The target is a DUF6314 domain-containing protein.

Target sequence: MNIPAPDETPDTGPDFDLRAYLRGAWSVDRTLLDRSTGTSGTFTGVVHFTAHDDGGLLWREEGTVRWASLGGTPFTGPASREYLLQPADTPDVLDVYFPDGRPFHRMGFAGPANQDVHWCDPDTYRVTYRFLGADECGYRWDVTGPAKDQLLESVLHRLEAGPGPAPDASSGASPDARRAE

Starting binder sequence: SEALEEAMEELARYLTPNRNVFYFLKDHGQDLHFEDPEEVREQIEEYEKILDELEEEAKKEPDEEKKREMLRLIREWRRFLKDFREELQ

This is the structural model for those sequences.
């Protein structure tokens, strides 16, 4: 039995509410490395997990992708992506679907549910999810095939909710501290 | 010929990684939005012209196995460029 380090003691067992954990907005930083050529790219953006039908979540990301480009000029531009998440047998796991409803893989943080494989002949897409704390998680894709050897690694940090409702007017509170800086 | 093989290898260094990343992102549902789609279209058209020239030269290759492999790569790159152009619409 391994005793994890304090920051590695995830509270992600079968009662972990993955849907509630994900719900909201997160920053995302992603790297993509094509090991066959040494070419690399990045994606930086915002991910939203919002309520969707039947207790699911819509997983939408929007941001900017950049990678070594056609003809030597770096490509950079806006990009977006969506997946659908649906409840599974336990609250610590969600089933991931492509937007058209095709099954994709399973998401969870507790092993063995923290890993899955999606086969897209002739290539193998392996995903690993990592719980890094209440406000941080990540995942990596390892893609291998006859002509592919790629790594996609994403780290998500929870964003604070935007300014909430105005402070209670009866308190007379002012956001002067923010304004002073 | 050696010049043809060099041109194919040089083009592969640019097109194959972008092809692989494009289809990886497409397989994972990534929609690309381009800030200057006309500039990207011009780059695609340049590559398509290069592929036209390479295809004509590859058809003259006397080694049938090399010819078949070169033409297969050219078809893969043309398909990528076509799919990429469609993402600009």
């Amino acid at each position: 039995m391994n005793i994890p380090a304090p920051d590695e003691t995830p509270d992600t067992g079968p009662d972990f509410d993955l849907r509630a954990y994900l719900r909201g907005a997160w920053s995302v930083d992603r790297t993509l490395l094509d090991r066959s050529t040494g070419t690399s790219g990045t994606f930086t953006g915002v991910v939203h997990f919002t309520a969707h039908d039947d207790g699911g979540l819509l997983w939408r990301e929007e941001g900017t992708v950049r990678w070594a480009s056609l003809g030597g000029t770096p490509f950079t531009g806006p990009a977006s992506r969506e997946y659908l998440l649906q409840p599974a047998d336990t609250p610590d796991v969600l089933d991931v679907y492509f937007p058209d409803g095709r099954p994709f893989h399973r998401m969870g943080f507790a092993g063995p549910a923290n890993q899955d494989v999606h086969w897209c002949d002739p290539d193998t897409y392996r995903v690993t999810y990592r719980f890094l704390g209440a406000d941080e998680c990540g995942y990596r894709w390892d893609v291998t095939g006859p002509a592919k050897d790629q790594l996609l690694e994403s780290v998500l940090h929870r964003l604070e909710a935007g300014p909430g409702p105005a402070p209670d007017a009866s308190s007379g509170a002012s956001p002067d501290a923010r304004r002073a800086e | 010929s050696e010049a043809l093989e060099e041109a194919m290898e040089e083009l592969a260094r640019y097109l194959t990684p972008n092809r692989n990343v494009f289809y990886f992102l497409k397989d994972h549902g990534q929609d690309l939005h381009f800030e200057d789609p006309e500039e990207v279209r011009e780059q695609i058209e340049e590559y398509e012209k290069i592929l036209d020239e390479l295809e004509e030269e590859a058809k003259k290759e006397p080694d049938e196995e090399k010819k078949r492999e070169m033409l297969r790569l050219i078809r893969e790159w043309r398909r990528f460029l076509k799919d990429f152009r469609e993402e600009l619409q």

All structures and binding effects described here are computed predictions, and none has been measured.

## Round 1: positions 28 and 33

With p.His28Tyr and p.His33Met, predicted binding is reduced relative to the starting design, which remains the parent. Binder His28, on helix 1, hydrogen-bonds to target Tyr83 and rests against target Tyr125 and Trp141, while binder His33, on the short strand, pairs its backbone with target Pro78. The variant cannot be placed reliably, so its contacts are unknown, and either edit could be responsible.

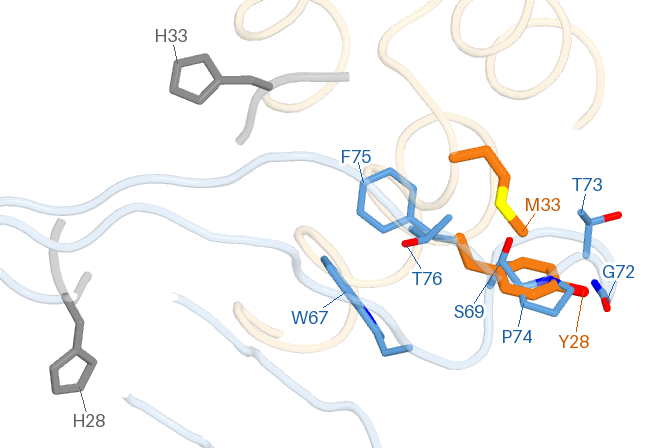
The p.His28Tyr and p.His33Met variant is laid onto the parent's pose near target Trp67 and Phe75, with old side chains gray, new ones orange and target residues blue. The close-ups each come from a single predicted structure, whose polar contacts are dashed; the discussion ignores those that don't recur across predictions.

## Round 2: positions 31 and 84

The edits p.Asp31Lys and p.Phe84Leu raise predicted affinity, and both enter the parent. Binder position 31 reverses its charge but keeps its backbone hydrogen bond with target Ser80. On helix 3, binder Phe84 lies against target Leu70, whereas leucine finds no lasting partner. The binder shifts: its Phe24 gains target Leu33, Asp34 and Trp67, its Pro17 leaves target Thr37, and its Asn18 leaves target Ser69 and Leu70. Fuller seating of binder Phe24 may explain the gain, although neither edit is isolated.

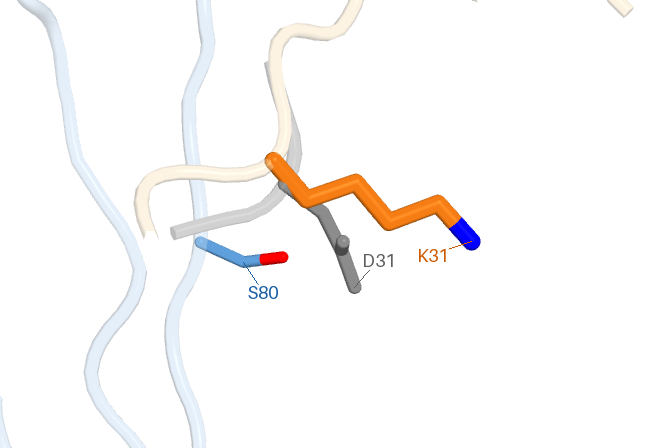
The edit p.Asp31Lys is shown beside target Ser80.

## Round 3: positions 21 and 24

Combining p.Val21Ile with p.Phe24Tyr leaves the variant far behind the parent in the prediction. Binder Val21 meets target Trp67 and Phe75, and binder Phe24 nestles among target Leu32, Leu33, Asp34, Trp67, Gln150 and Leu152. No dependable arrangement emerges for the variant. A close-fitting site may lack room for the extra carbon or the hydroxyl, but their effects cannot be separated.

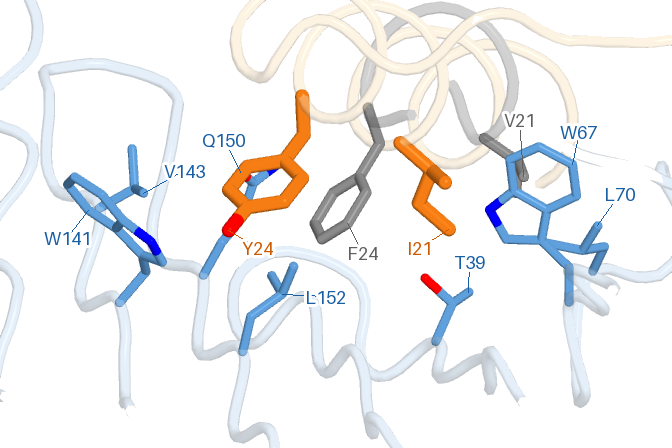
The edits p.Val21Ile and p.Phe24Tyr appear with target residues including Trp67, Gln150 and Leu152.

## Round 4: positions 21 and 28

Predicted affinity falls sharply with p.Val21Ala and p.His28Asn, and the parent stands. In the parent, binder His28 hydrogen-bonds to target Arg81 and Gln150 and lies against target Tyr125 and Leu152. Alanine removes the branches with which binder Val21 reaches target Trp67 and Phe75, and asparagine removes the histidine ring. Lost packing is a plausible cause, but the variant's placement is too uncertain to show it.

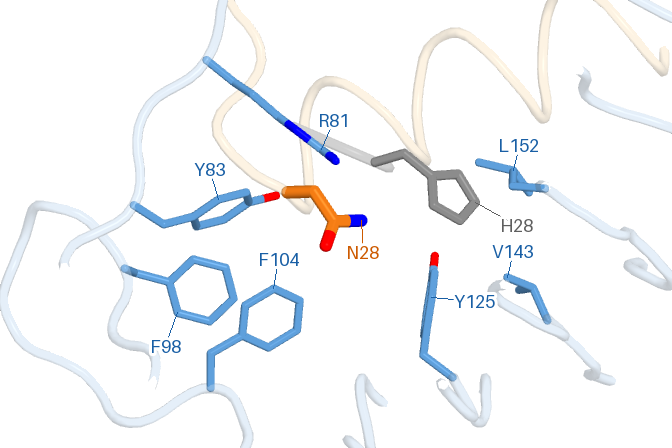
Target Arg81, Tyr83, Tyr125 and Leu152 are among the residues drawn around p.His28Asn.

## Round 5: positions 13 and 30

With p.Arg13Pro and p.Gln30Tyr, predicted binding is greatly improved, and this variant becomes the parent. In the binder's loop, Gln30 contacts target Phe43 and hydrogen-bonds to target Glu61. Tyrosine keeps target Phe43, adds target Ala79 and hydrogen-bonds to target Arg30 instead. A ring with a polar tip seems well suited to this mixed surface.

Binder position 13 only grazes the target, at Leu70 and Gly71 before and Thr73 to Phe75 afterwards. Meanwhile, target Phe75 gains contact with binder Pro17 and loses it with binder Leu32. The tyrosine offers the clearer explanation, but the gain belongs to the pair.

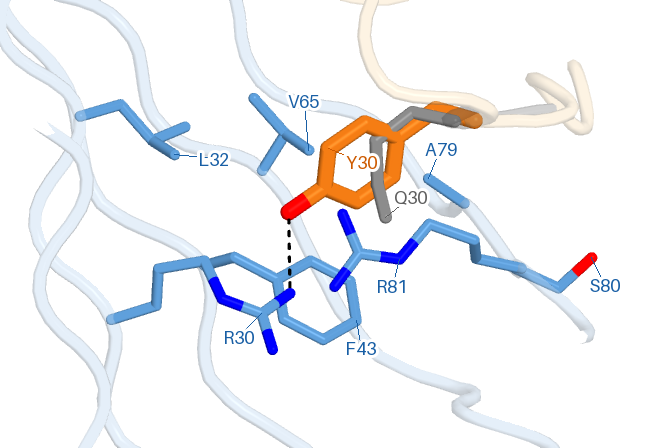
The edit p.Gln30Tyr is shown among target residues including Arg30, Phe43, Val65 and Ala79.

## Round 6: position 28

On its own, p.His28Asn leaves predicted binding essentially unchanged and is not kept. Asparagine preserves the backbone hydrogen bonds to target Arg81 and Tyr83, the hydrogen bond to target Gln150 and the contact with target Leu152. It loses target Tyr125, while binder Asn20 gains target Thr37. The ring thus appears dispensable, which points to p.Val21Ala as the likelier cause of the loss in round 4, although the parents differ.

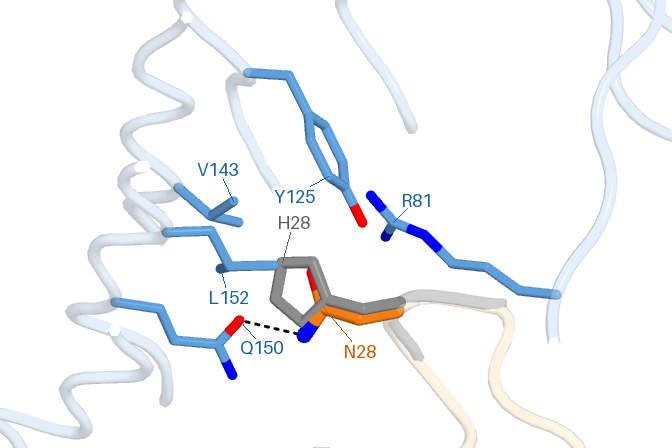
The edit p.His28Asn appears with target Arg81, Tyr125, Val143, Gln150 and Leu152.

## Round 7: position 11

The edit p.Leu11Glu comes out about level in the prediction, so the parent is retained. Neither side chain at this helix 1 position holds a contact with the target, which probably explains why adding a charge matters so little.

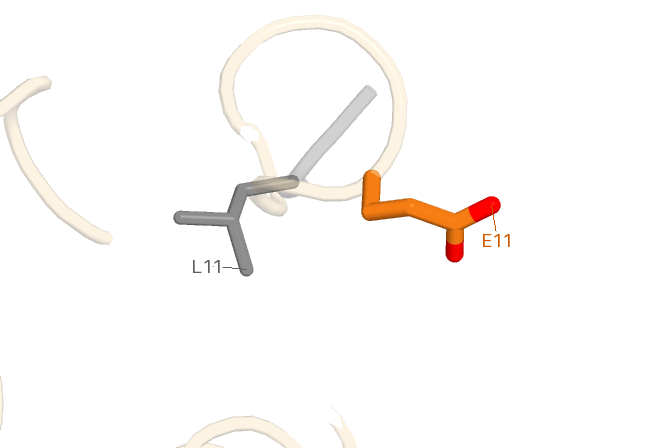
The edit p.Leu11Glu is shown, with no target residue near enough to draw.

## Round 8: positions 25 and 32

Together, p.Leu25Phe and p.Leu32Phe are far inferior by the score and are dropped. Binder Leu25 touches target Val65, and phenylalanine also reaches target Leu32 and Trp67. Binder Leu32 only brushes target Pro78 and Ala79, whereas its replacement leans on target Phe75. However, the binder moves, separating its Pro17 from target Phe75 and its Tyr30 from target Ala79. The larger rings may gain local contacts at the expense of the overall fit.

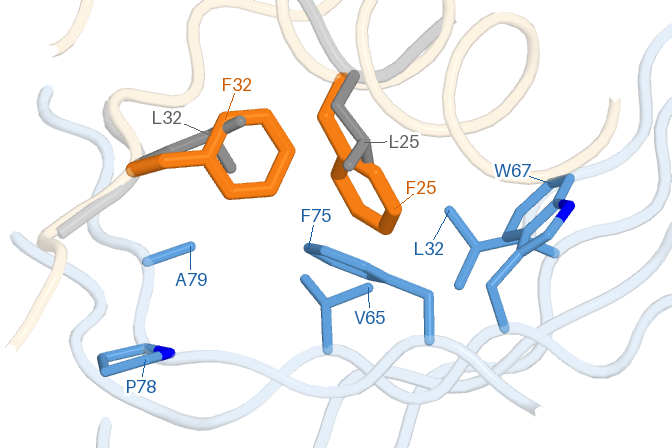
The edits p.Leu25Phe and p.Leu32Phe are drawn with target residues including Val65, Trp67 and Phe75.

## Round 9: position 14

Predicted affinity holds roughly steady with p.Tyr14Glu, which is not carried forward. Binder Tyr14 makes only glancing contact with target Thr76, and glutamate makes none that persists. The aromatic ring appears to contribute little in this parent.

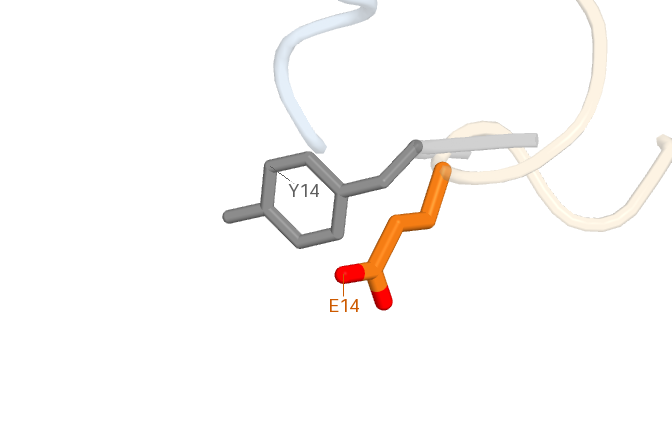
The edit p.Tyr14Glu appears without target residues, as none is within drawing distance.

## Round 10: position 13

The edit p.Pro13Lys comes out ahead in the prediction and joins the parent. Proline skims target Thr73, Pro74 and Phe75, while lysine has no settled contact. Binder Asn20 gains target Thr37, and binder Pro17 loses target Phe75. These contacts do not readily explain the result. Lysine may suit helix 1 better, since it restores the backbone amide hydrogen that proline lacks.

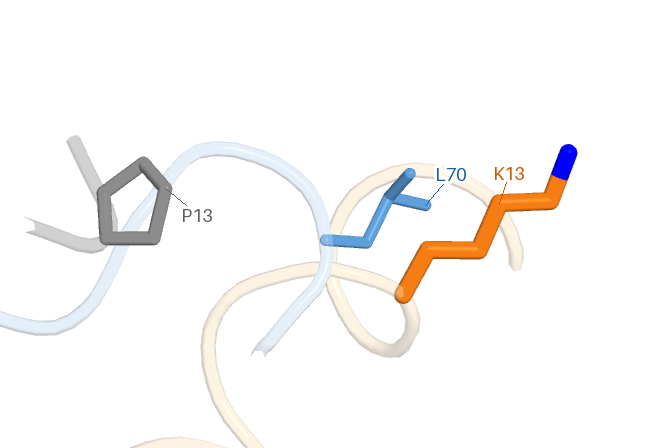
The edit p.Pro13Lys is shown near target Leu70, with the old binder laid onto the new pose.

## Round 11: positions 18 and 24

Predicted binding is reduced by p.Asn18Gln with p.Phe24Leu, and neither is kept. Binder Asn18 has only marginal contact with target Thr73 and Phe75, which glutamine does not sustain. Leucine at binder position 24 retains target Asp34, Trp67 and Gln150 but loses target Leu32, Leu33 and Leu152. Poorer filling of this hydrophobic site is a likely cause, though the edits are not separated.

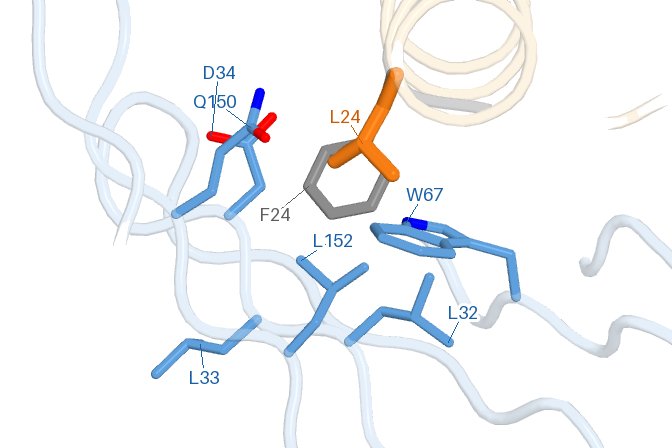
Target Leu32, Leu33, Asp34, Trp67, Gln150 and Leu152 are drawn around p.Phe24Leu.

## Round 12: position 80

With p.Phe80Arg, predicted affinity falls steeply, and the parent stays. Binder Phe80, on helix 3, has no stable contact with the target in the parent, and the variant has no trustworthy placement, so contacts do not explain the loss. The phenylalanine may support the binder's own hydrophobic core, where a charge would be disruptive.

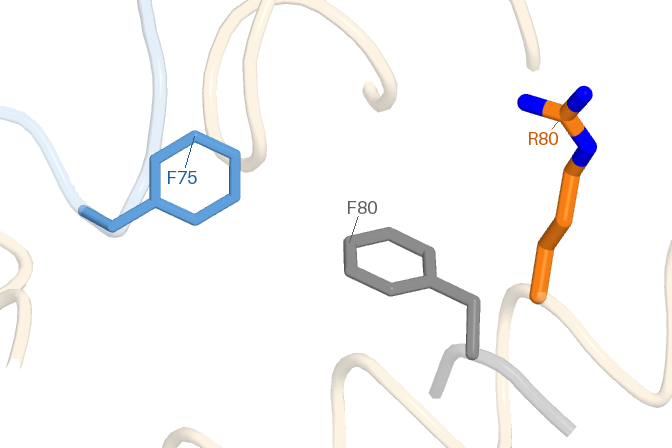
The p.Phe80Arg variant is laid onto the parent's pose, with target Phe75 drawn.

## Round 13: positions 31 and 33

The pair p.Lys31Arg and p.His33Asn is about equal to the parent by the score and is not adopted. The binder's strand keeps its backbone hydrogen bonds with target Ser80 and Pro78. Like histidine, binder Asn33 rests on target Pro78 and hydrogen-bonds to target Ser80, although it loses target Ala79. The preserved strand pairing probably accounts for the tolerance.

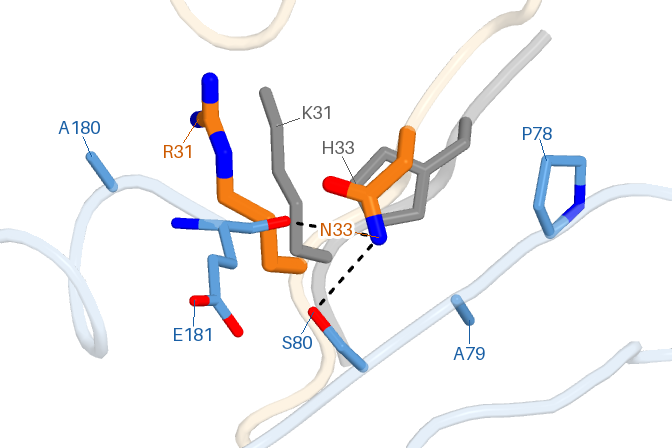
The edits p.Lys31Arg and p.His33Asn appear with target residues including Pro78, Ala79 and Ser80.

## Round 14: position 40

Predicted binding is effectively unchanged by p.Val40Gly, and the parent keeps its valine. Neither residue at this helix 2 position engages the target consistently. Glycine often destabilizes helices, but no such cost is evident here.

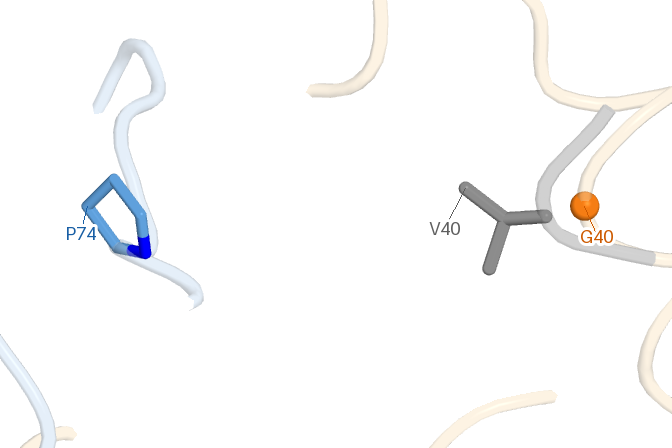
The edit p.Val40Gly is shown with target Pro74.

## Round 15: position 31

The edit p.Lys31Gln roughly ties with the parent in the prediction and is set aside. Glutamine makes the same backbone hydrogen bond with target Ser80 as lysine. That bond uses no side-chain atoms, and a positive charge appears unnecessary here.

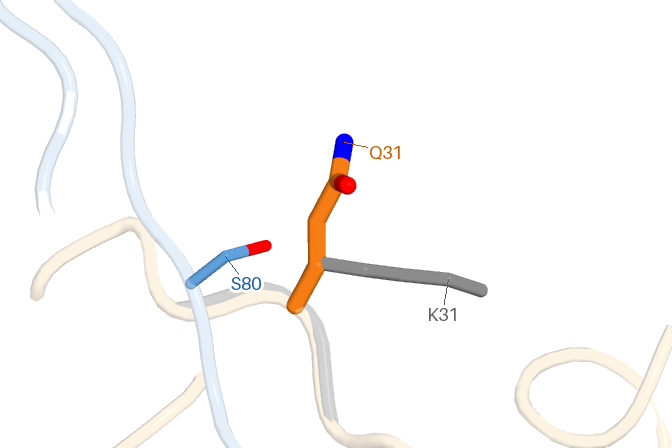
Target Ser80 is drawn beside p.Lys31Gln.

## Round 16: positions 24 and 31

With p.Phe24Val and p.Lys31Arg, the variant comes out behind in the prediction, leaving the parent in place. Binder Arg31 maintains the backbone bond to target Ser80. Binder Val24 keeps target Asp34, Trp67 and Gln150 but, like leucine, gives up target Leu32, Leu33 and Leu152. Since arginine is tolerated in round 13, the missing phenyl ring is the more probable cause.

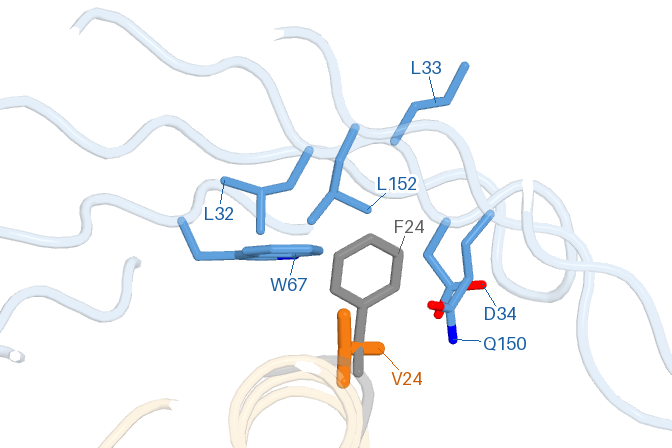
The edit p.Phe24Val appears among target Leu32, Leu33, Asp34, Trp67, Gln150 and Leu152.

## What the predictions favor

The best design overall is the parent established in round 10. It carries p.Arg13Lys, p.Gln30Tyr, p.Asp31Lys and p.Phe84Leu, has a confidently modelled interface, and is far superior to the starting design by the score.

Final binder sequence: SEALEEAMEELAKYLTPNRNVFYFLKDHGYKLHFEDPEEVREQIEEYEKILDELEEEAKKEPDEEKKREMLRLIREWRRFLKDLREELQ

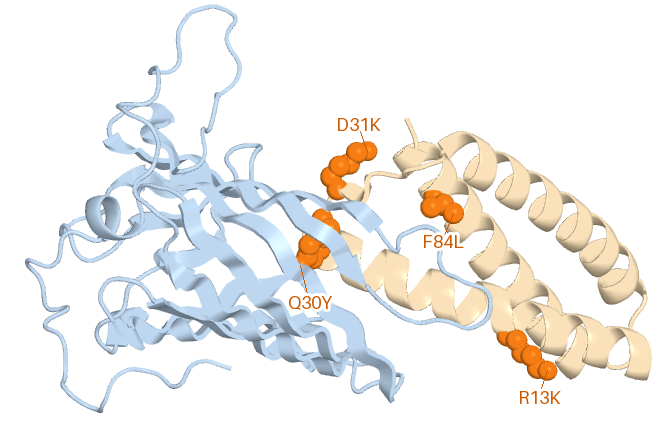
The whole final complex shows the target in pale blue and the binder in pale orange, with side chains that differ from the start as orange spheres.

On binder helix 1, the predictions favor closely sized hydrophobic side chains: Phe24 among target Leu32, Trp67 and Leu152, Val21 against target Trp67, and Leu25 against target Val65 and Phe75. Beside them, binder position 28 suits histidine or asparagine, either of which hydrogen-bonds to target Gln150. Binder Asp27 forms a salt bridge with target Lys148, though its importance is untested.

In the following loop, the favored design places Tyr30 against target Phe43, Val65 and Ala79, with a hydrogen bond to target Arg30. The binder's strand then pairs with the backbone of target Ser80 and Pro78, accepting lysine, arginine or glutamine at position 31 and histidine or asparagine at 33. At the edge of the interface, lysine is preferred to proline at binder position 13.

The predictions argue against arginine at binder position 80. On the evidence of paired edits, they also disfavor binders with leucine, valine or tyrosine at 24, alanine or isoleucine at 21, phenylalanines at both 25 and 32, or Tyr28 together with Met33.